# Nanobody design against a BlaI/MecI/CopY family regulator

The target is a BlaI/MecI/CopY family transcriptional regulator from Eubacteriales.

Target sequence: MNNKLSPTEYQFMEIIWEHPDGVSSFDIYNQFSQSLSAKSTILSRIVKKGYARCEHKGKQVYYYANLTKRDYEKLIIQEDIKQKMGFNSFQKLFAAFCGKKGLTENQANQLRKLIEEMEDDE

Starting nanobody, numbered sequentially along the chain: QVQLQESGGGLVQPGGSLRLSCAASGTGSIYVQLGWYRQAPGKERELVASITYNGYAKYAESVEGRFTISRDNVKNTLYLQMNSLKPEDTAMYYCRDKFRDSWGQGTQVTVSS

In silico complex, binder last:
């Protein structure tokens, strides 16, 4: 999925998530050892993917998250489930979770298989 | 696929108000950046306002102070409150999910004396 943060982008994004009031590019760069141009490219990709935004404040650029880490993780899990299960299967499973009745035996087995597939991917 | 459905358009007098809504399909889905765009006949589609999941909004200069974008992340609904409407606001208004590059069908807003 093109919207997923790469492992390196995720590391940079974690710094941004730790600073809900914003963090300067300088403070981010000091956390990592890549070249300046590589760090700039990594941050640019995060912004292009929409998970962060930047503002110029004088000579410095400040970064802000557009969603929390928790919401990002929900988004990625949901997109992975949709891709692996298909849209119709995801809708049925989600409706079962949101329904007032408990899961049927078939629905519980389907969920168990999905969890096992996620464990195998680790 | 995301499906977006706009509503709330109509005919209104100059100085009036309208509230547009956009229902996004997919209960529990996260829409990182949603926006309203508009297109008048013979003109290019332009950004009106956008809003991030955590509520950071941006506005076109022509509507700042008159329009307010908002969203309900529980209902996955995007809103545009349009106040002090002018004839130049007449256009088809579209809801967009930027990162899935998905558009609604549009709702017509007509401001006429």
């Amino acid at each position: 999925m093109n919207n997923k943060l790469s492992p390196t982008e995720y590391q940079f994004m974690e710094i941004i998530w730790e600073h809900p009031d914003g963090v300067s590019s300088f403070d981010i760069y000091n956390q990592f050892s890549q070249s300046l141009s590589a760090k700039s490219t990594i941050l640019s990709r995060i912004v292009k993917k929409g998970y962060a935004r930047c503002e110029h404040k004088g000579k410095q650029v400040y970064y802000y998250a557009n969603l929390t880490k928790r919401d990002y993780e929900k988004l990625i899990i949901q997109e992975d489930i949709k891709q692996k299960m298909g849209f119709n299967s995801f809708q049925k499973l989600f409706a079962a979770f949101c329904g007032k009745k408990g899961l049927t035996e078939n629905q519980a087995n389907q969920l168990r298989k999905l969890i096992e597939e996620m464990e195998d991917d680790e | 696929q995301v499906q977006l459905q706009e509503s709330g358009g109509g005919l209104v007098q100059p100085g009036g108000s309208l509230r547009l809504s956009c229902a996004a399909s997919g209960t529990g889905s996260i829409y990182v950046q949603l926006g309203w765009y508009r297109q008048a006949p013979g003109k290019e589609r332009e950004l009106v306002a956008s809003i991030t999941y955590n509520g950071y909004a941006k506005y076109a200069e022509s509507v700042e102070g008159r329009f307010t974008i908002s969203r309900d992340n529980v209902k996955n609904t995007l809103y545009l409150q349009m106040n002090s409407l002018k004839p130049e606001d007449t256009a088809m208004y579209y809801c967009r999910d930027k990162f899935r590059d998905s558009w609604g069908q549009g709702t017509q807003v007509t401001v006429s004396s």

All structures and binding effects described here are computed predictions, not measurements.

## 1. What does p.Tyr31Arg do in the nanobody's CDR1?

It is expected to reduce affinity. Tyr31 has no steady contact with the target, yet the arginine design cannot be placed with confidence. The contacts do not explain this, and the starting nanobody remains the parent sequence.

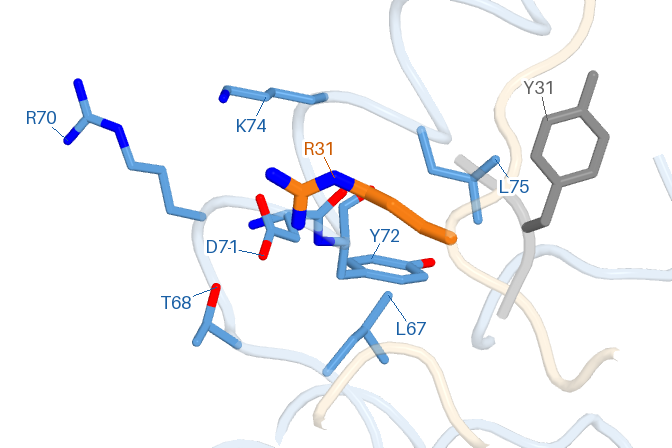
The p.Tyr31Arg change is overlaid on the parent pose near target Leu67, Arg70 and Asp71, with the old side chain gray, the new one orange and target residues blue. Dashes in these pictures mark polar contacts in a single prediction; only those that persist from model to model count as bonds in the text.

## 2. What follows from p.Thr27Asn in CDR1?

Predicted affinity is much higher, and this design becomes the parent sequence. Like threonine, asparagine rests against target Phe94, but it adds a backbone hydrogen bond to target Gln91. Nanobody Ile30 also gains one, to target Gln78, suggesting that the whole loop sits better against this helical surface.

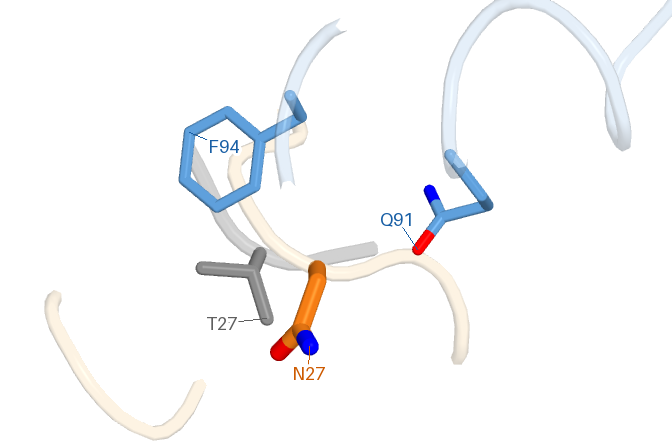
The p.Thr27Asn change is shown with target Gln91 and Phe94.

## 3. How does p.Phe99Tyr fare in CDR3?

Here it is expected to reduce affinity sharply, and it is not kept. Phe99 lies against target Asn3, Tyr51 and Leu75, while the tyrosine design has no reliable pose. The contacts do not show why an added hydroxyl costs so much in this parent sequence.

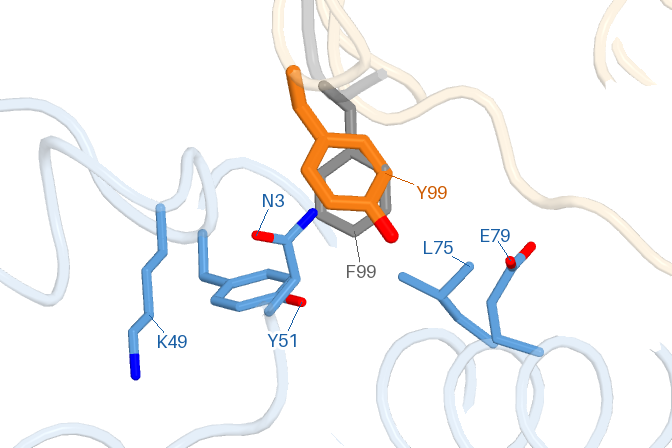
The p.Phe99Tyr change is overlaid on the parent pose near target Asn3, Tyr51 and Leu75.

## 4. What happens with p.Asn54Trp in CDR2?

Predicted affinity is far lower, so Asn54 stays. It hydrogen-bonds to the backbone of target Ala65 and lies against target Asn66, pairing with it backbone to backbone. Tryptophan may be too bulky for so close an approach, and its binding position is uncertain.

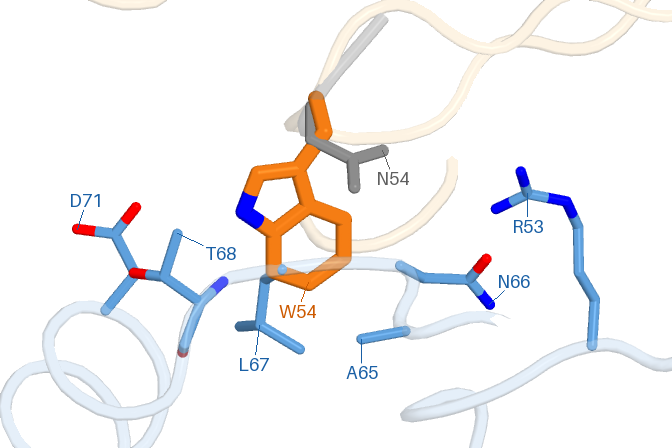
The p.Asn54Trp change is overlaid on the parent pose near target Ala65 and Asn66.

## 5. What is the effect of p.Tyr56Lys in CDR2?

The change is expected to reduce affinity greatly and is dropped. On a target strand, Arg53 meets the ring of nanobody Tyr56 and Glu55 hydrogen-bonds to it. Lysine might pair with the glutamate, but it lacks the ring and would bring positive charge near the arginine. No dependable pose emerges.

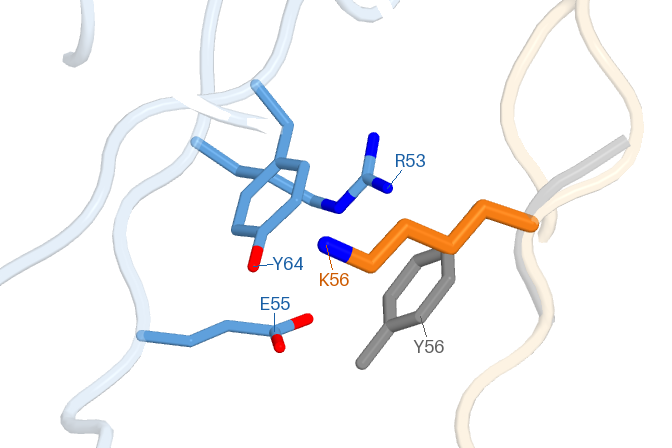
The p.Tyr56Lys change is overlaid on the parent pose near target Arg53 and Glu55.

## 6. What do p.Ile30Val, p.Tyr53Arg and p.Tyr56Gln do together?

Predicted affinity is much lower, and the parent sequence stands. Nanobody Ile30 normally fits against target Asp71, Lys74 and Leu75, Tyr53 against target Leu67 and Asp71, and Tyr56 against the strand. Shortening the isoleucine and removing both rings probably sacrifices packing, but the pose is uncertain and no single change can be blamed.

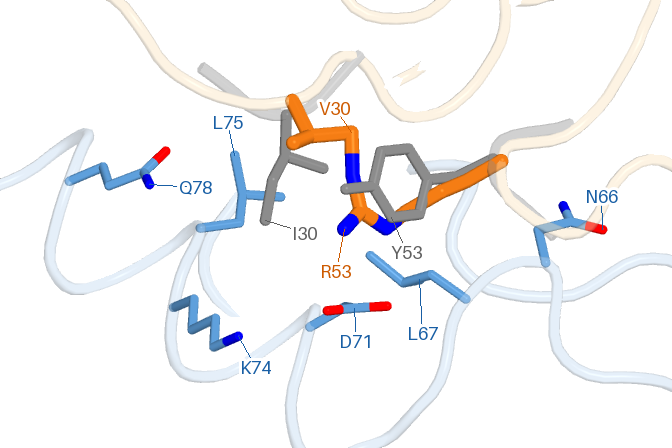
The p.Ile30Val and p.Tyr53Arg changes are overlaid on the parent pose near target Leu67, Asp71, Lys74 and Leu75.

## 7. How does CDR2 respond to p.Tyr56Thr?

Predicted affinity is again far lower, and tyrosine is retained. Threonine has a hydroxyl but is probably too short to reach target Glu55 or cover target Arg53, and the design finds no convincing pose. Together with the lysine result, this suggests that polarity alone cannot replace the tyrosine.

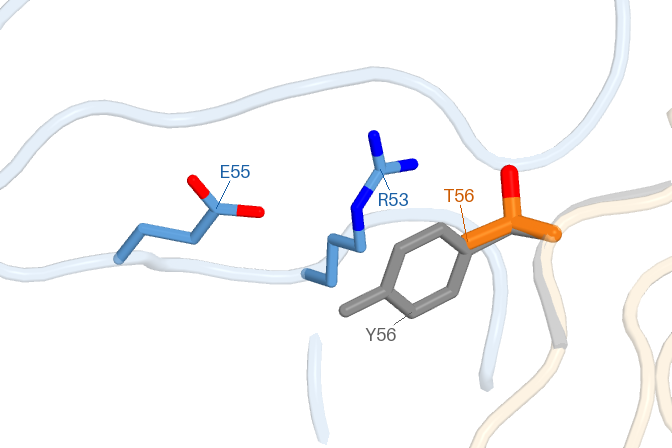
The p.Tyr56Thr change is shown with target Arg53 and Glu55.

## 8. What comes of p.Ser29Leu in CDR1?

It is expected to enhance affinity and joins the parent sequence. Serine hydrogen-bonds to target Lys82, whereas leucine nestles among target Gln78, Lys82, Phe87 and Phe90. Nanobody Phe99 also gains contact with target Glu79. Covering the aromatic rings and the lysine's hydrocarbon stem plausibly repays the lost hydrogen bond.

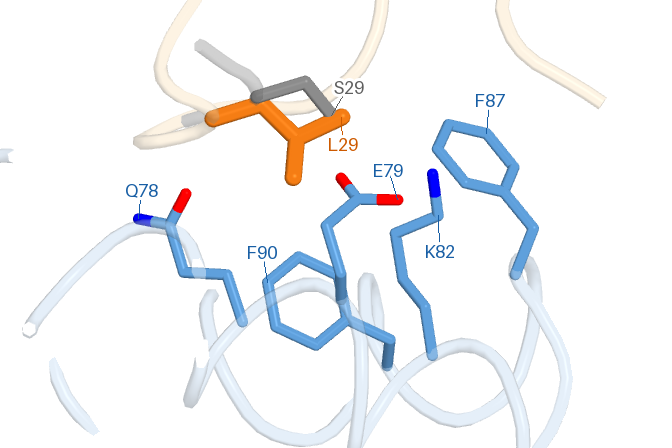
The p.Ser29Leu change is shown with target Gln78, Lys82, Phe87 and Phe90.

## 9. What does p.Phe99Ile do in CDR3?

It is expected to reduce affinity substantially and is set aside. Phe99 now touches target Asn2, Tyr51, Leu75 and Glu79, with a backbone hydrogen bond to Asn2. The isoleucine design cannot be positioned reliably. Both residues are hydrophobic, so the ring's flat shape and reach may be what matters.

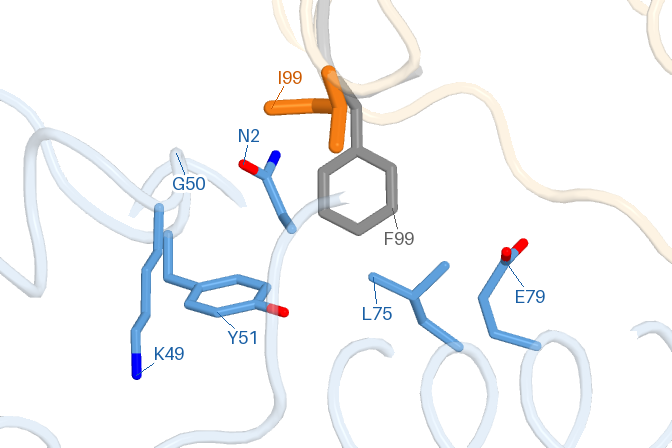
The p.Phe99Ile change is overlaid on the parent pose near target Asn2, Tyr51, Leu75 and Glu79.

## 10. How do p.Tyr53Asp, p.Asn54Asp and p.Tyr56Phe fare in CDR2?

Predicted affinity is far lower, and none is carried forward. Nanobody Asp53 would place negative charge near target Asp71, Asp54 lacks the amide that can donate a hydrogen bond to target Ala65, and Phe56 lacks the hydroxyl for target Glu55. Any of these could contribute, but the uncertain pose cannot separate them.

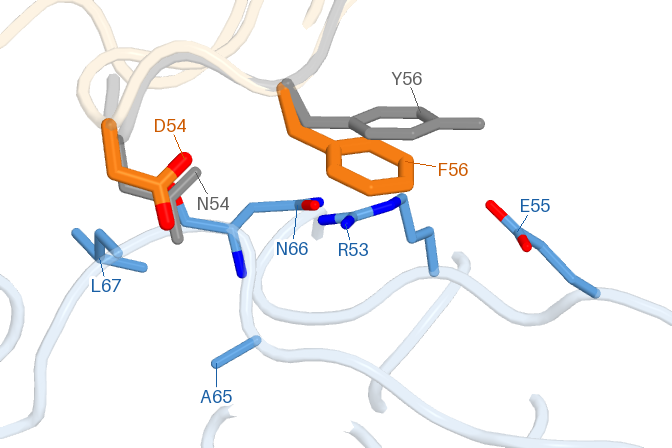
The p.Tyr56Phe and p.Asn54Asp changes are overlaid on the parent pose near target Arg53, Glu55, Ala65 and Asn66.

## 11. What follows from p.Leu29Phe, p.Tyr56His and p.Phe99Ser?

The combination is expected to reduce affinity severely, leaving the parent sequence in place. Nanobody Phe29 may crowd target Phe87 and Phe90, His56 has less reach toward target Glu55, and Ser99 offers little surface to target Tyr51 and Leu75. With no trustworthy pose, these remain possibilities.

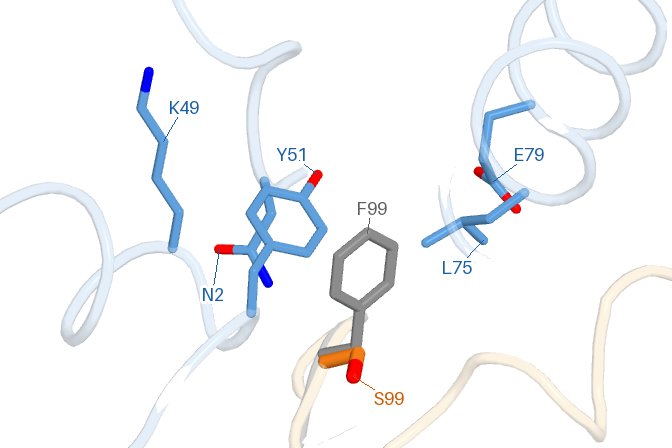
The p.Phe99Ser change is overlaid on the parent pose near target Tyr51, Leu75 and Glu79.

## 12. What happens with p.Lys58Asp in CDR2?

Predicted affinity is essentially unchanged, and Lys58 is kept. Neither side chain makes steady contact with the target, which probably explains why even a charge reversal matters so little.

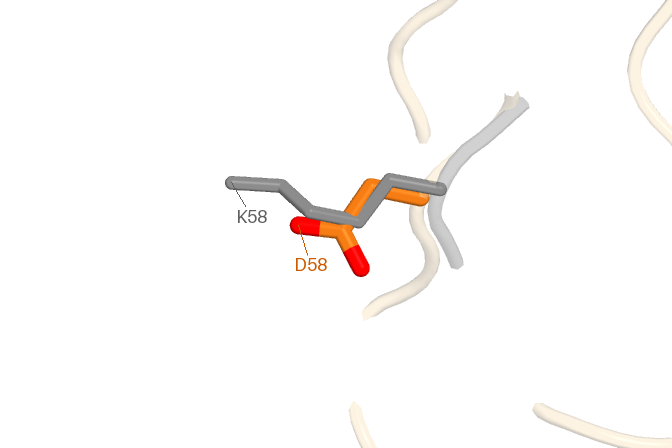
The p.Lys58Asp change is shown with no target residue close enough to draw.

## 13. What is the effect of p.Gly26Ser in CDR1?

Predicted affinity is lower, so glycine stays. Gly26 only grazes target Phe87 and Gln91, and serine makes no lasting contact. Elsewhere, nanobody Asn27 loses its packing with target Phe94, Leu29 with target Phe90, and Phe99 with target Glu79. Glycine may permit a loop shape that positions these side chains.

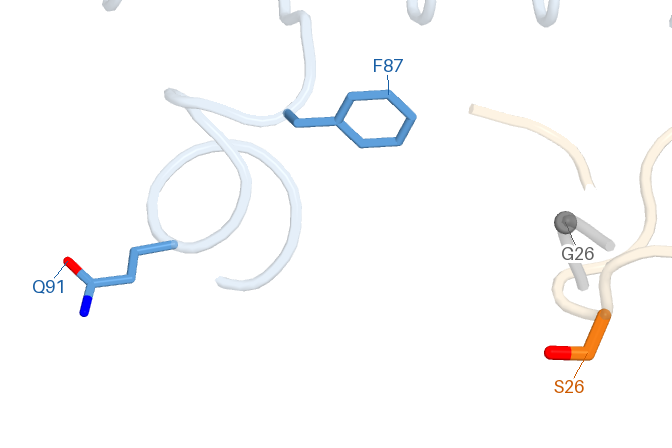
The p.Gly26Ser change is shown with target Phe87 and Gln91.

## 14. How does CDR1 respond to p.Gln33Ile?

Expected affinity is about the same, and the change is not adopted. Glutamine has no steady partner, and isoleucine merely brushes target Gly50 and Asn66, probably burying too little surface to matter.

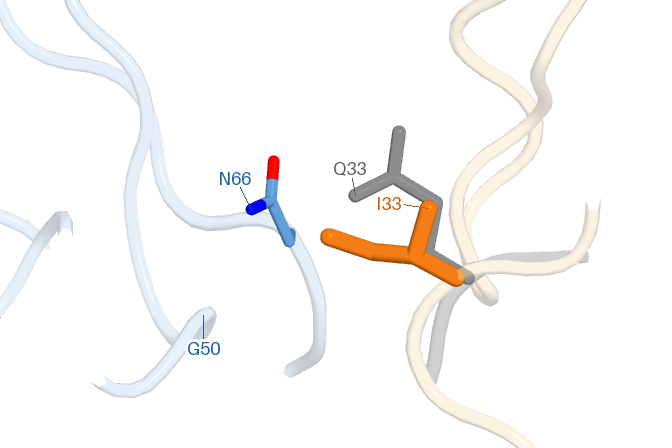
The p.Gln33Ile change is shown with target Gly50 and Asn66.

## 15. What do p.Asn27Leu, p.Lys98Met and p.Phe99Tyr do together?

They are expected to enhance affinity, and all three enter the parent sequence. Nanobody Leu27 lies against target Phe94 with a backbone hydrogen bond to target Gln91, a bond that needs no polar side chain. Met98, like the lysine before it, has no steady target contact.

Nanobody Tyr99 gives up the contacts with target Asn2 and Glu79 but packs against target Asn3, Tyr51 and Leu75 and hydrogen-bonds to Tyr51. Nanobody Val32 also gains contact with Leu75. No single change can take the credit. Since p.Phe99Tyr alone sharply lowers predicted affinity in design 3, its effect apparently depends on the surrounding sequence.

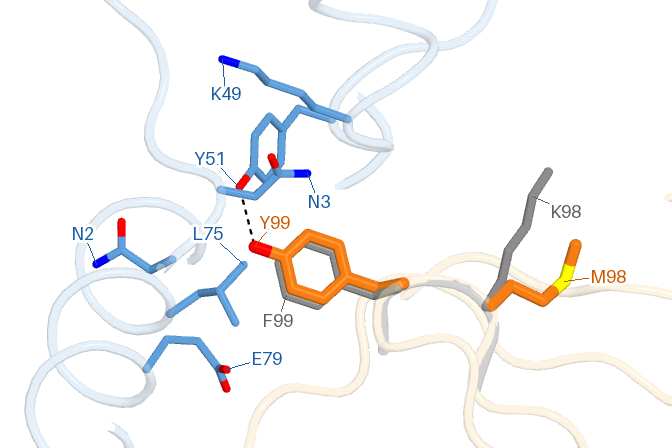
The p.Phe99Tyr and p.Lys98Met changes are shown with target Asn3, Tyr51 and Leu75.

## 16. What comes of p.Leu27Ala, p.Asn54Gly and p.Tyr99Asp?

Predicted affinity is much lower, and the changes are discarded. Nanobody Ala27 offers less surface to target Phe94, Gly54 has no side chain for target Ala65 and Asn66, and Asp99 would put a charge beside target Leu75. The pose is unresolved, as is each change's share of the loss.

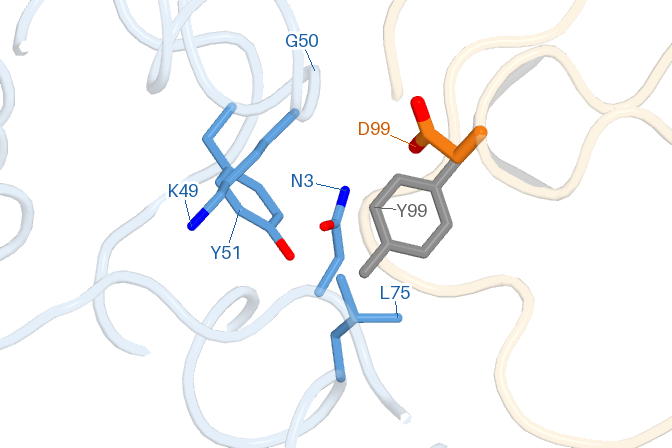
The p.Tyr99Asp change is overlaid on the parent pose near target Asn3, Tyr51 and Leu75.

## 17. How do p.Leu27Glu, p.Leu29Phe and p.Tyr99Gln fare?

They are expected to reduce affinity greatly, and the parent sequence holds. Nanobody Glu27 would bring charge to target Phe94, Phe29 enlarges a well-packed side chain, and Gln99 removes the ring beside target Tyr51. No pose is dependable, and because p.Leu29Phe appears only in combinations, its own effect is unknown.

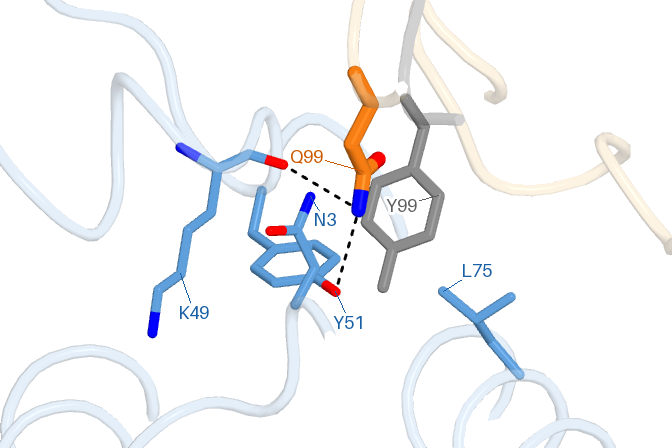
The p.Tyr99Gln change is shown with target Asn3, Tyr51 and Leu75.

## 18. What does p.Val32Ser do in CDR1?

Predicted affinity is far lower, so valine remains. It sits against target Leu67 and Leu75, and the serine design cannot be confidently placed. A small polar group probably covers this hydrophobic patch poorly.

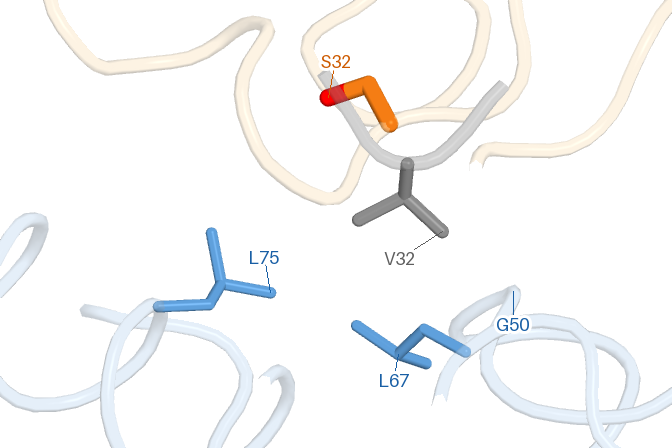
The p.Val32Ser change is overlaid on the parent pose near target Leu67 and Leu75.

## 19. What follows from p.Gly26Ile, p.Ile30His and p.Tyr99Val?

The set is expected to reduce affinity sharply and is not kept. Nanobody Ile26 restricts a flexible backbone, His30 brings a polar ring to target Leu75, and Val99 cannot supply tyrosine's hydroxyl to target Tyr51. The binding position is uncertain, and the individual effects cannot be separated.

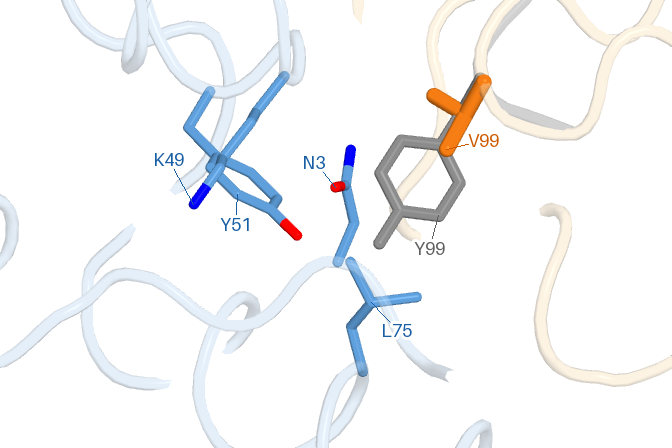
The p.Tyr99Val change is overlaid on the parent pose near target Asn3, Tyr51 and Leu75.

## What does this target want from a binder?

Design 15 is the best overall, with a confidently modelled interface and much higher predicted affinity than the start. Its net changes are p.Thr27Leu, p.Ser29Leu, p.Lys98Met and p.Phe99Tyr.

Final nanobody sequence: QVQLQESGGGLVQPGGSLRLSCAASGLGLIYVQLGWYRQAPGKERELVASITYNGYAKYAESVEGRFTISRDNVKNTLYLQMNSLKPEDTAMYYCRDMYRDSWGQGTQVTVSS

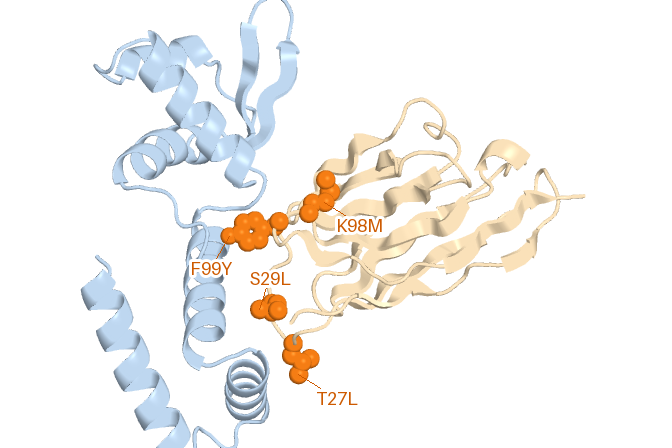
The final complex shows the target in pale blue, the nanobody in pale orange and side chains that differ from the start as orange spheres.

In CDR1, the predictions favor aliphatic side chains against the target's helices and neighboring Leu67. Nanobody Leu29 meets target Phe87 and Phe90, Ile30 meets target Leu75, and Val32 meets both target leucines. Position 27 accepts asparagine or leucine beside target Phe94. Backbone hydrogen bonds to target Gln78 and Gln91 accompany this packing, and glycine is preferred at nanobody position 26.

In CDR2, they favor keeping Asn54 for hydrogen bonds to target Ala65 and Asn66, and Tyr56 for its ring and hydroxyl at target Arg53 and Glu55. Nanobody Tyr53 covers target Leu67 and Asp71, though it is changed only in combinations.

In CDR3, they favor an aromatic ring at position 99 against target Tyr51 and Leu75, with the choice of phenylalanine or tyrosine depending on context. Nanobody Arg100 forms a salt bridge with target Glu79 but also lies near the like-charged Lys82, and no design tests it.

Nanobody positions 33 and 58 tolerate the changes tried. The predictions disfavor arginine at 31, a small polar residue at 32, a bulky one at 54, and loss of the ring at 56 or 99.